# A minibinder at the surface of a YecA family protein

The target was a YecA family protein from Croceibacterium xixiisoli.

Target sequence: MRIESDDSADLDFVLSALMTGAISLGEMRLWCDHAIAVLDDPPEWLLELADFDGPAAEAYTVVGFAPHGYNGSKAALAGIAVERGRVIDETFQSREAALEALRRHPDVAARFWTAFPFA

Starting binder: QSEEFEDLKIDILLMAYAGGIKPEEKLKKKKLTAETINELFDELIEYFKKKGIDAEEYLENLKNSLIEALQ

Folding the sequences together gives this model.
Amino acid sequence: MRIESDDSADLDFVLSALMTGAISLGEMRLWCDHAIAVLDDPPEWLLELADFDGPAAEAYTVVGFAPHGYNGSKAALAGIAVERGRVIDETFQSREAALEALRRHPDVAARFWTAFPFA
Amino acid sequence: QSEEFEDLKIDILLMAYAGGIKPEEKLKKKKLTAETINELFDELIEYFKKKGIDAEEYLENLKNSLIEALQ
Repeated sequence: MRIESDDSADLDFVLSALMTGAISLGEMRLWCDHAIAVLDDPPEWLLELADFDGPAAEAYTVVGFAPHGYNGSKAALAGIAVERGRVIDETFQSREAALEALRRHPDVAARFWTAFPFA
Repeated sequence: QSEEFEDLKIDILLMAYAGGIKPEEKLKKKKLTAETINELFDELIEYFKKKGIDAEEYLENLKNSLIEALQ
């Protein structure tokens, strides 16, 4: 599982899914519970994130660093949010454009359901 | 605009929200240029430093990728 400040692709995907609206805070917390159960020495910020109940953007303050390494389409993550009947920010894309991005990137959908099988 | 550029605009939006900046006020009427991207990222880098969030290298790399995508 890739969640360290120098190797954070899995965390980057989870926080990107949260911020695009593809998952809820509750779903992020369930992912954290799984990560805690499989890691030998879960970092303190992960324990705090598993109990986080604030604005989604403040999750980055809990983590203490900006995750990186997910290089897939974040527009497609917004498309997953649309498919799931969730609200997205439409500043730079319409709901229709987000759905089109998802259709172009089936790999993002596959990764999403692998990470969040409970969603 | 290319698919890569559209994804990079979503990255700007997410990082602005994480930094407590309202992207709709900052970006909705501005053309995205190297200059406006540099100004936005300078503000984000200072915000993250102030909050103690380790993000400077990541934000510099993202900034450079956005500027390259404009070309």

All structures and binding changes described here were computed for each variant, and none was measured.

## Helix 1 and the binder's C-terminal region

Round 1 made E3Q+K9F+I53H, two substitutions in binder helix 1 and one in a loop. The starting design had no reliable placement on the target, so the old residues had no assignable partners. Binding after these substitutions was predicted to be weaker. The variant also lacked a placement, leaving no contacts to explain the loss.

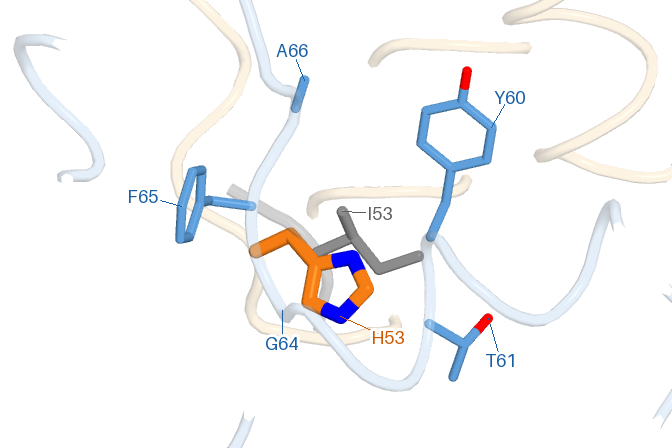
I53H near target Y60, T61, G64 and F65, with the old side chain in gray, the new one in orange and target residues in blue. These views use one predicted model apiece and draw its polar contacts as dashes; the discussion ignores those that don't recur across predictions.

Round 2 tried Y58D in helix 4, where the tyrosine likewise had no established partner. This put predicted binding down against the running best, still the starting design. An aromatic ring had become a small acid, but without a settled pose the cause was unclear.

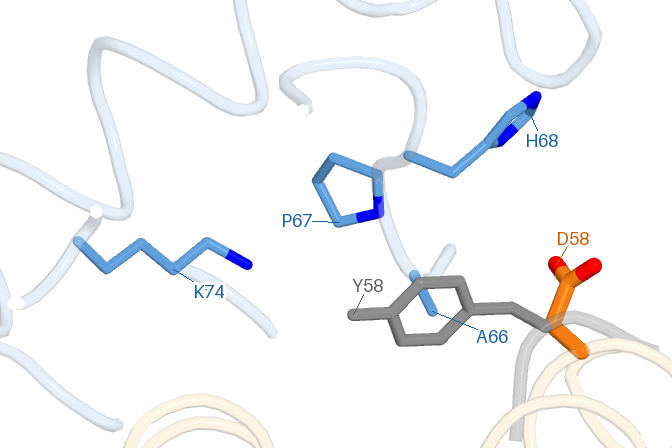
Y58D near target A66, P67, H68 and K74.

Round 3 introduced L13K in helix 1, replacing a leucine of undetermined contacts. For this substitution, computed binding to the target was lower. The pose stayed unresolved, so a cost from putting charge at a nonpolar position was only a possibility.

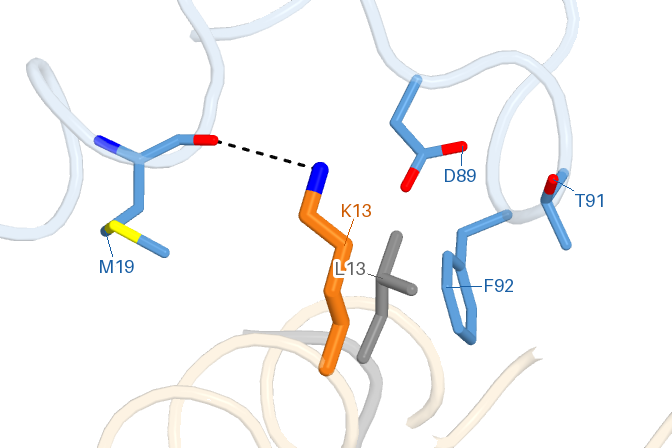
L13K near target M19, D89, T91 and F92.

Round 4 shortened the still unplaced glutamate at position 3 with E3D. There was reason to expect that this made binding neither stronger nor weaker. The charge was conserved, no dependable pose emerged, and the starting design remained the running best.

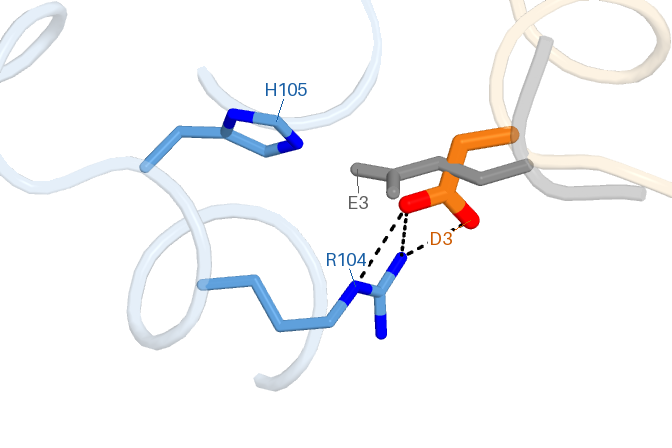
E3D near target R104 and H105.

## The face of helix 1

Round 5 made L14I, at another leucine with no assignable contacts. Following this substitution, the binder was predicted to bind much more strongly, and it became the running best. A defined pose appeared, with I14 resting against target S16 and M19. Isoleucine has the same atoms as leucine but branches closer to the backbone, so shape probably decided the fit.

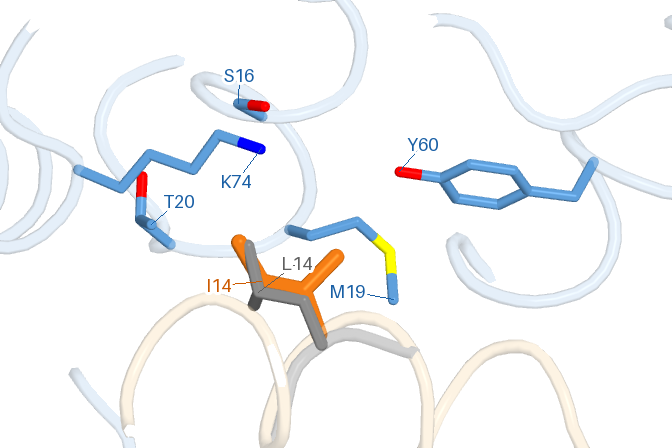
L14I near target S16, M19, T20 and Y60.

Round 6 combined I10R+I14D+L32V. Binder I10 had lain against target K74, A75 and Q93, I14 against S16 and M19, and the loop residue L32 against F92. Modelled binding with these substitutions worsened sharply, and the pose dissolved. Two charges on a packing face were a likely burden, although the shorter valine could also have contributed.

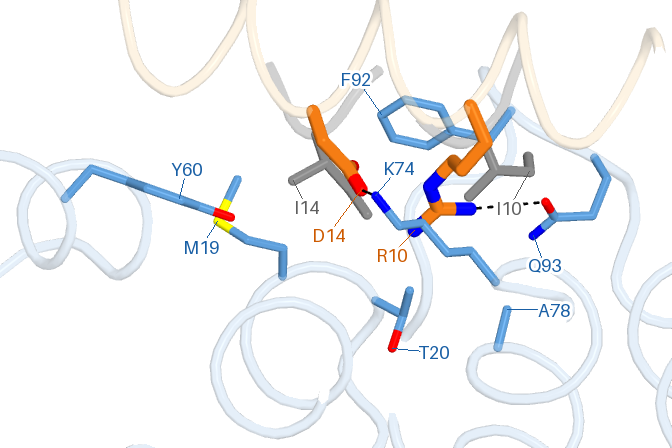
I10R and I14D near target M19, Y60, K74 and Q93.

Round 7 tested E3N. The glutamate had formed a salt bridge with target R104 and a hydrogen bond with H105. Binding after E3N was predicted to be weaker. Asparagine only grazed R104, and a new contact between binder L13 and target F92 did not compensate. The shorter, neutral side chain apparently lacked the reach and charge to hold the arginine.

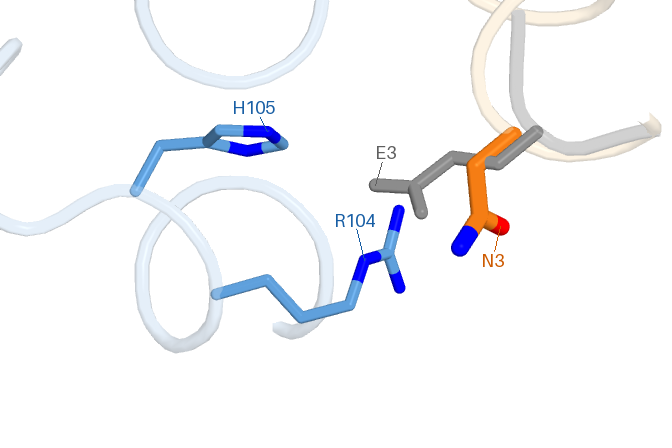
E3N near target R104 and H105.

Round 8 made K9R+I14K+D54S. Binder K9 had touched target F92, and I14 had touched S16 and M19. D54 had leaned on F65 while its backbone hydrogen-bonded to those of G64 and A66. The set put computed binding down against the running best.

The binder adopted a different pose. R9 reached target F92, D89 and the M19 backbone. K14 paired with target D12 and met Y60, A66 and the P67 backbone, but sat near the like charge of K74. S54 had no lasting partner. The new salt bridges apparently did not repay the loss of the earlier fit.

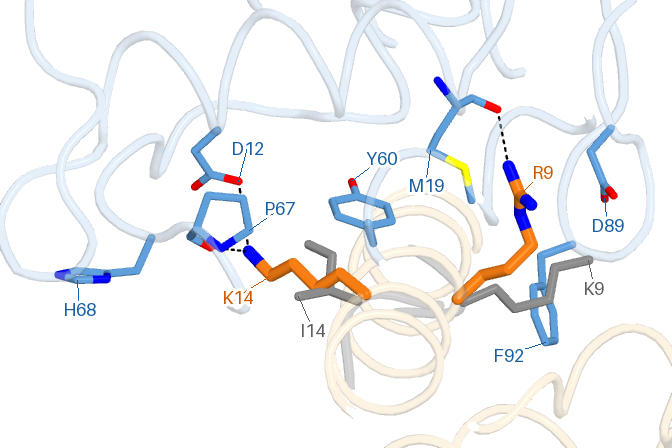
I14K and K9R near target D12, Y60, D89 and F92, with the old binder laid onto the new pose.

Round 9 tried E6K+I10H+I14M. Binder E6 had only brushed target F92, whereas I10 had packed against K74, A75 and Q93, and I14 against S16 and M19. For this combination, predicted binding was far lower, and no reliable pose survived. As in round 6, both isoleucines had been replaced, suggesting that their shapes mattered without isolating either one.

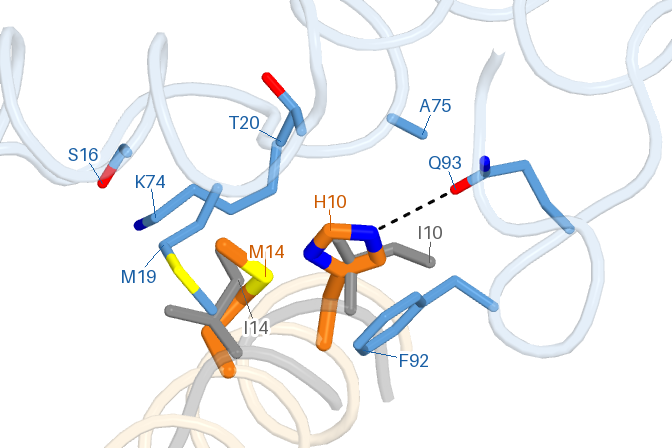
I10H and I14M near target S16, M19, K74 and Q93.

## Helix 1 and the loop before helix 4

Round 10 brought D11S+L13I+D54E. Binder D11 had formed a salt bridge with target K74, L13 had touched D89, and D54 had held the G64–A66 stretch. There was reason to expect that the set made binding stronger, and all three were carried forward.

S11 hydrogen-bonded to target K74, I13 settled on F92, and E54 kept the backbone bonds and the F65 contact. Binder I14 gained target Y60, while K9 lost F92 and I10 lost Q93. Setting a nonpolar side chain against an aromatic ring plausibly helped, though the credit could not be divided.

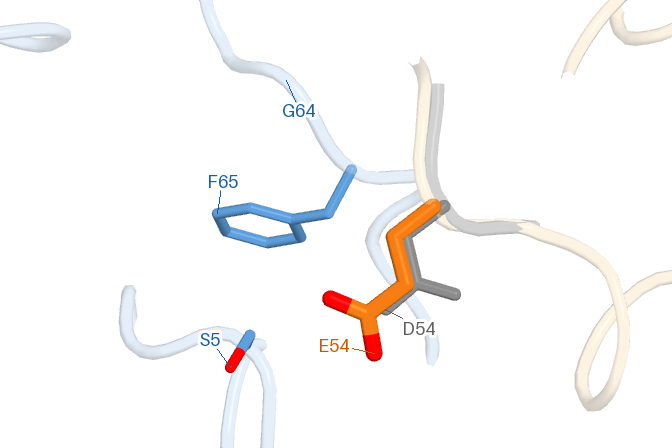
D54E near target S5, G64 and F65.

Round 11 made E57G in helix 4, where the glutamate had no persistent target contact. Following E57G, the binder was expected to bind about as strongly as before, and the change was not kept. Glycine made no contact either, consistent with a position outside the interface.

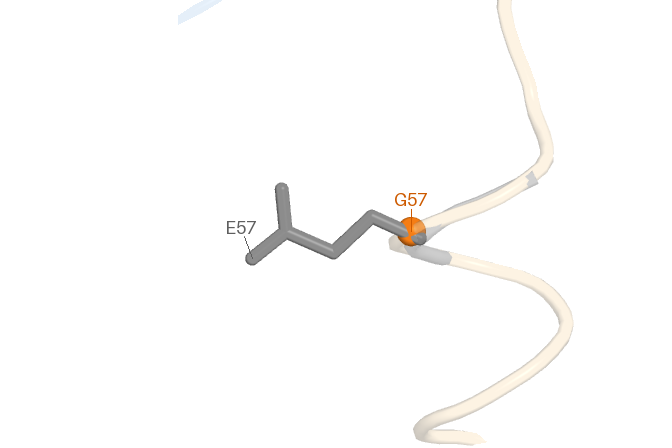
E57G, with no target residue close enough to be drawn.

Round 12 combined I13A+K51H+A55R. Binder I13 had rested on target F92, K51 in helix 3 had paired with target E58, and A55 had skimmed A66. Computed binding with these substitutions worsened greatly, and the placement became uncertain. Lost packing, a lost salt bridge and crowding by arginine were all possible causes.

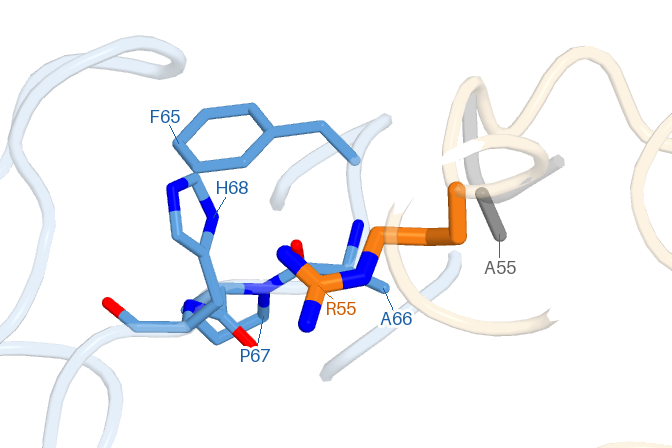
A55R near target F65, A66, P67 and H68, with the variant laid onto the earlier design's pose.

Round 13 tested I10V+E24L+Y58W. Binder I10 had packed against target K74 and A75, E24 in helix 2 had grazed T91 and F92, and Y58 had lain against H68. Binding after these substitutions was predicted to be much weaker. Yet V10 kept both partners, L24 brushed D89, and W58 added a hydrogen bond to H68. Binder D7 and S11 packed less against target K74, but the contacts did not explain so large a fall.

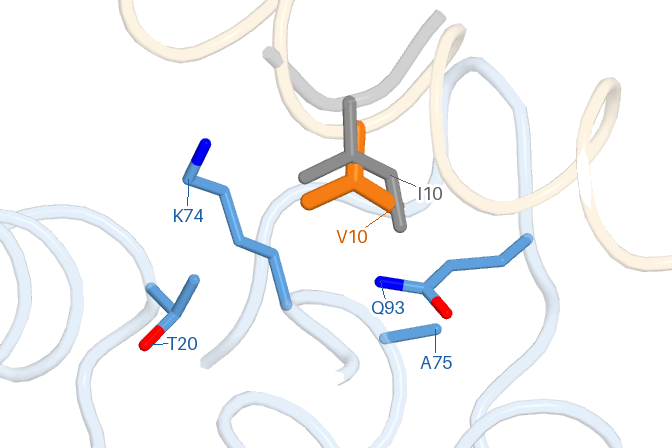
I10V near target T20, K74, A75 and Q93.

Round 14 enlarged an alanine that touched target Y60, with A18V. This left predicted binding flat against the running best, which was retained. Valine still met Y60, and binder K28 gained a hydrogen bond to the target T91 backbone, but I14 lost Y60 and I53 lost G64. The extra bulk seemed merely to redistribute contacts.

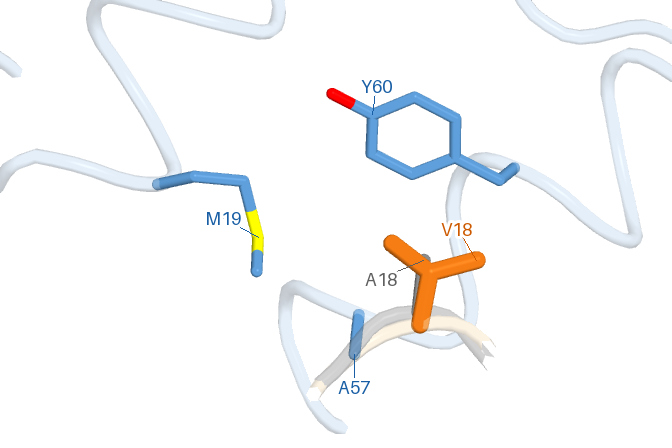
A18V near target M19, A57 and Y60.

Round 15 made K51R, at the lysine paired with target E58. For K51R, modelled binding was steady, and the running best stood. Arginine hydrogen-bonded to target T61 instead, while binder D7 lost its hydrogen bond to S73. The E58 salt bridge therefore appeared replaceable.

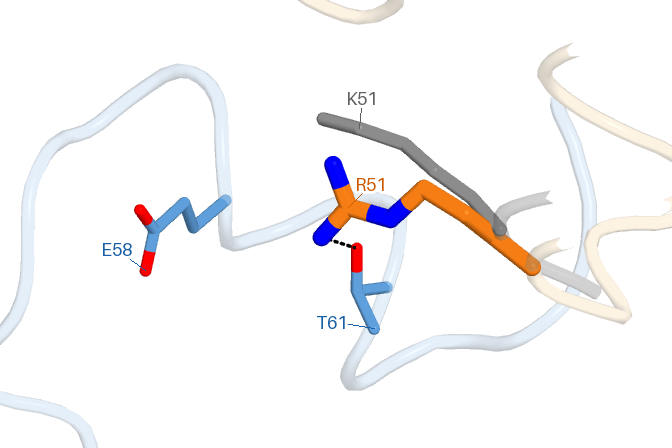
K51R near target E58 and T61.

## The end of helix 1 and the binder's loops

Round 16 tried D7S+A18E+K28Y. Binder D7 had hydrogen-bonded to target S73 and the backbone of K74 and A75. A18 had touched Y60, and K28 had lain against F92. There was reason to expect that this set made binding far weaker, and no stable placement remained. Serine probably could not reproduce the aspartate's bonds, and an acid may have suited Y60 poorly, but neither effect was isolated.

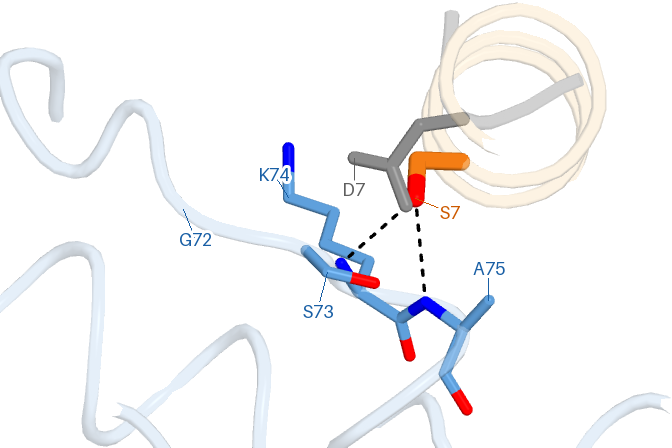
D7S near target G72, S73, K74 and A75.

Round 17 made A18D+K28L+E54L. Binder A18 and K28 had met target Y60 and F92, respectively, while E54 had held G64–A66. Following these substitutions, the binder was predicted to bind far more weakly, again without a defined pose. Both this round and the previous one put an acid at 18 and removed K28, so either could have been the shared cause.

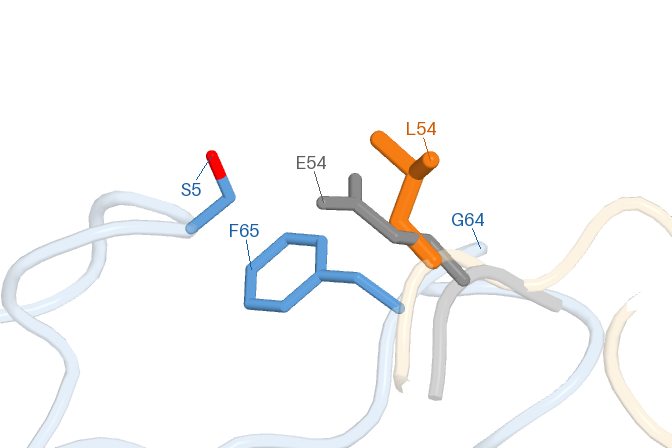
E54L near target S5, G64 and F65.

Round 18 combined Y17K+K30R+K51L. Binder Y17 had packed against and hydrogen-bonded to target D89, K30 had no regular partner, and K51 had paired with target E58. Predicted binding with these substitutions improved, and all three were kept.

K17 formed a salt bridge with target D89 and lay along M19, while R30 stayed free and L51 only brushed T61. Binder K9 regained target F92 and I10 regained Q93, although some packing on K74 and H105 was lost. Lysine plausibly suited this site by offering a nonpolar stem to methionine and a positive tip to aspartate, but it was never tested alone.

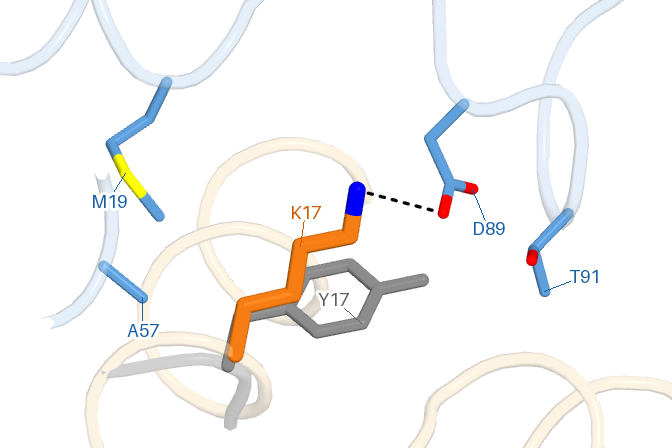
Y17K near target M19, A57, D89 and T91.

## What the target wanted

The best design overall carried D11S+L13I+L14I+Y17K+K30R+K51L+D54E. It had a confidently modelled interface and was predicted to bind far better than the start.

Final binder: QSEEFEDLKISIIIMAKAGGIKPEEKLKKRKLTAETINELFDELIEYFKKLGIEAEEYLENLKNSLIEALQ

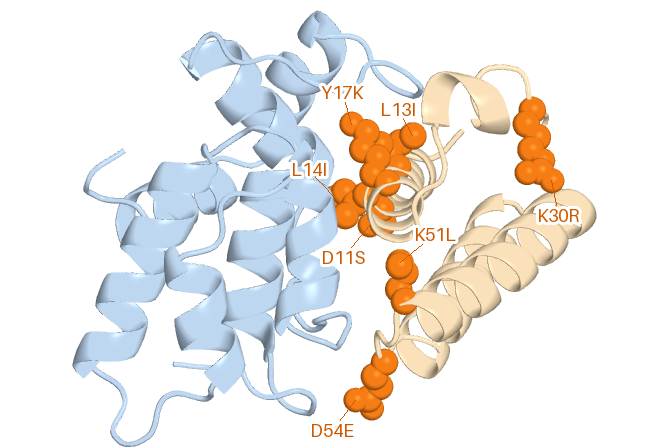
The whole final complex, with the target in pale blue, the binder in pale orange and side chains that differ from the start as orange spheres.

The predictions favored a nonpolar face on binder helix 1. Isoleucine at 14, against target M19, was the only isolated gain. Binder I10 covered target K74, A75 and Q93, while M15 and a small nonpolar residue at 18 met Y60. Binder K9, I12, I13, L27 and L32 gathered around target F92.

Around this face, the favored polar groups matched particular partners: binder E3 with target R104 and H105, D7 with S73–A75, S11 with K74, and K17 with D89. Farther along the binder, I53 packed on target Y60, T61, G64 and F65, and Y58 on A66 and H68. Position 54 bonded to the target backbone with either aspartate or glutamate.

The predictions argued against asparagine at binder position 3, lysine at 13 and aspartate at 58. Less directly, since the evidence came from combinations, they discouraged replacing I10, I14, D7 or K28, or placing an acid at 18. Position 57 tolerated glycine, and position 51 did not need its salt bridge.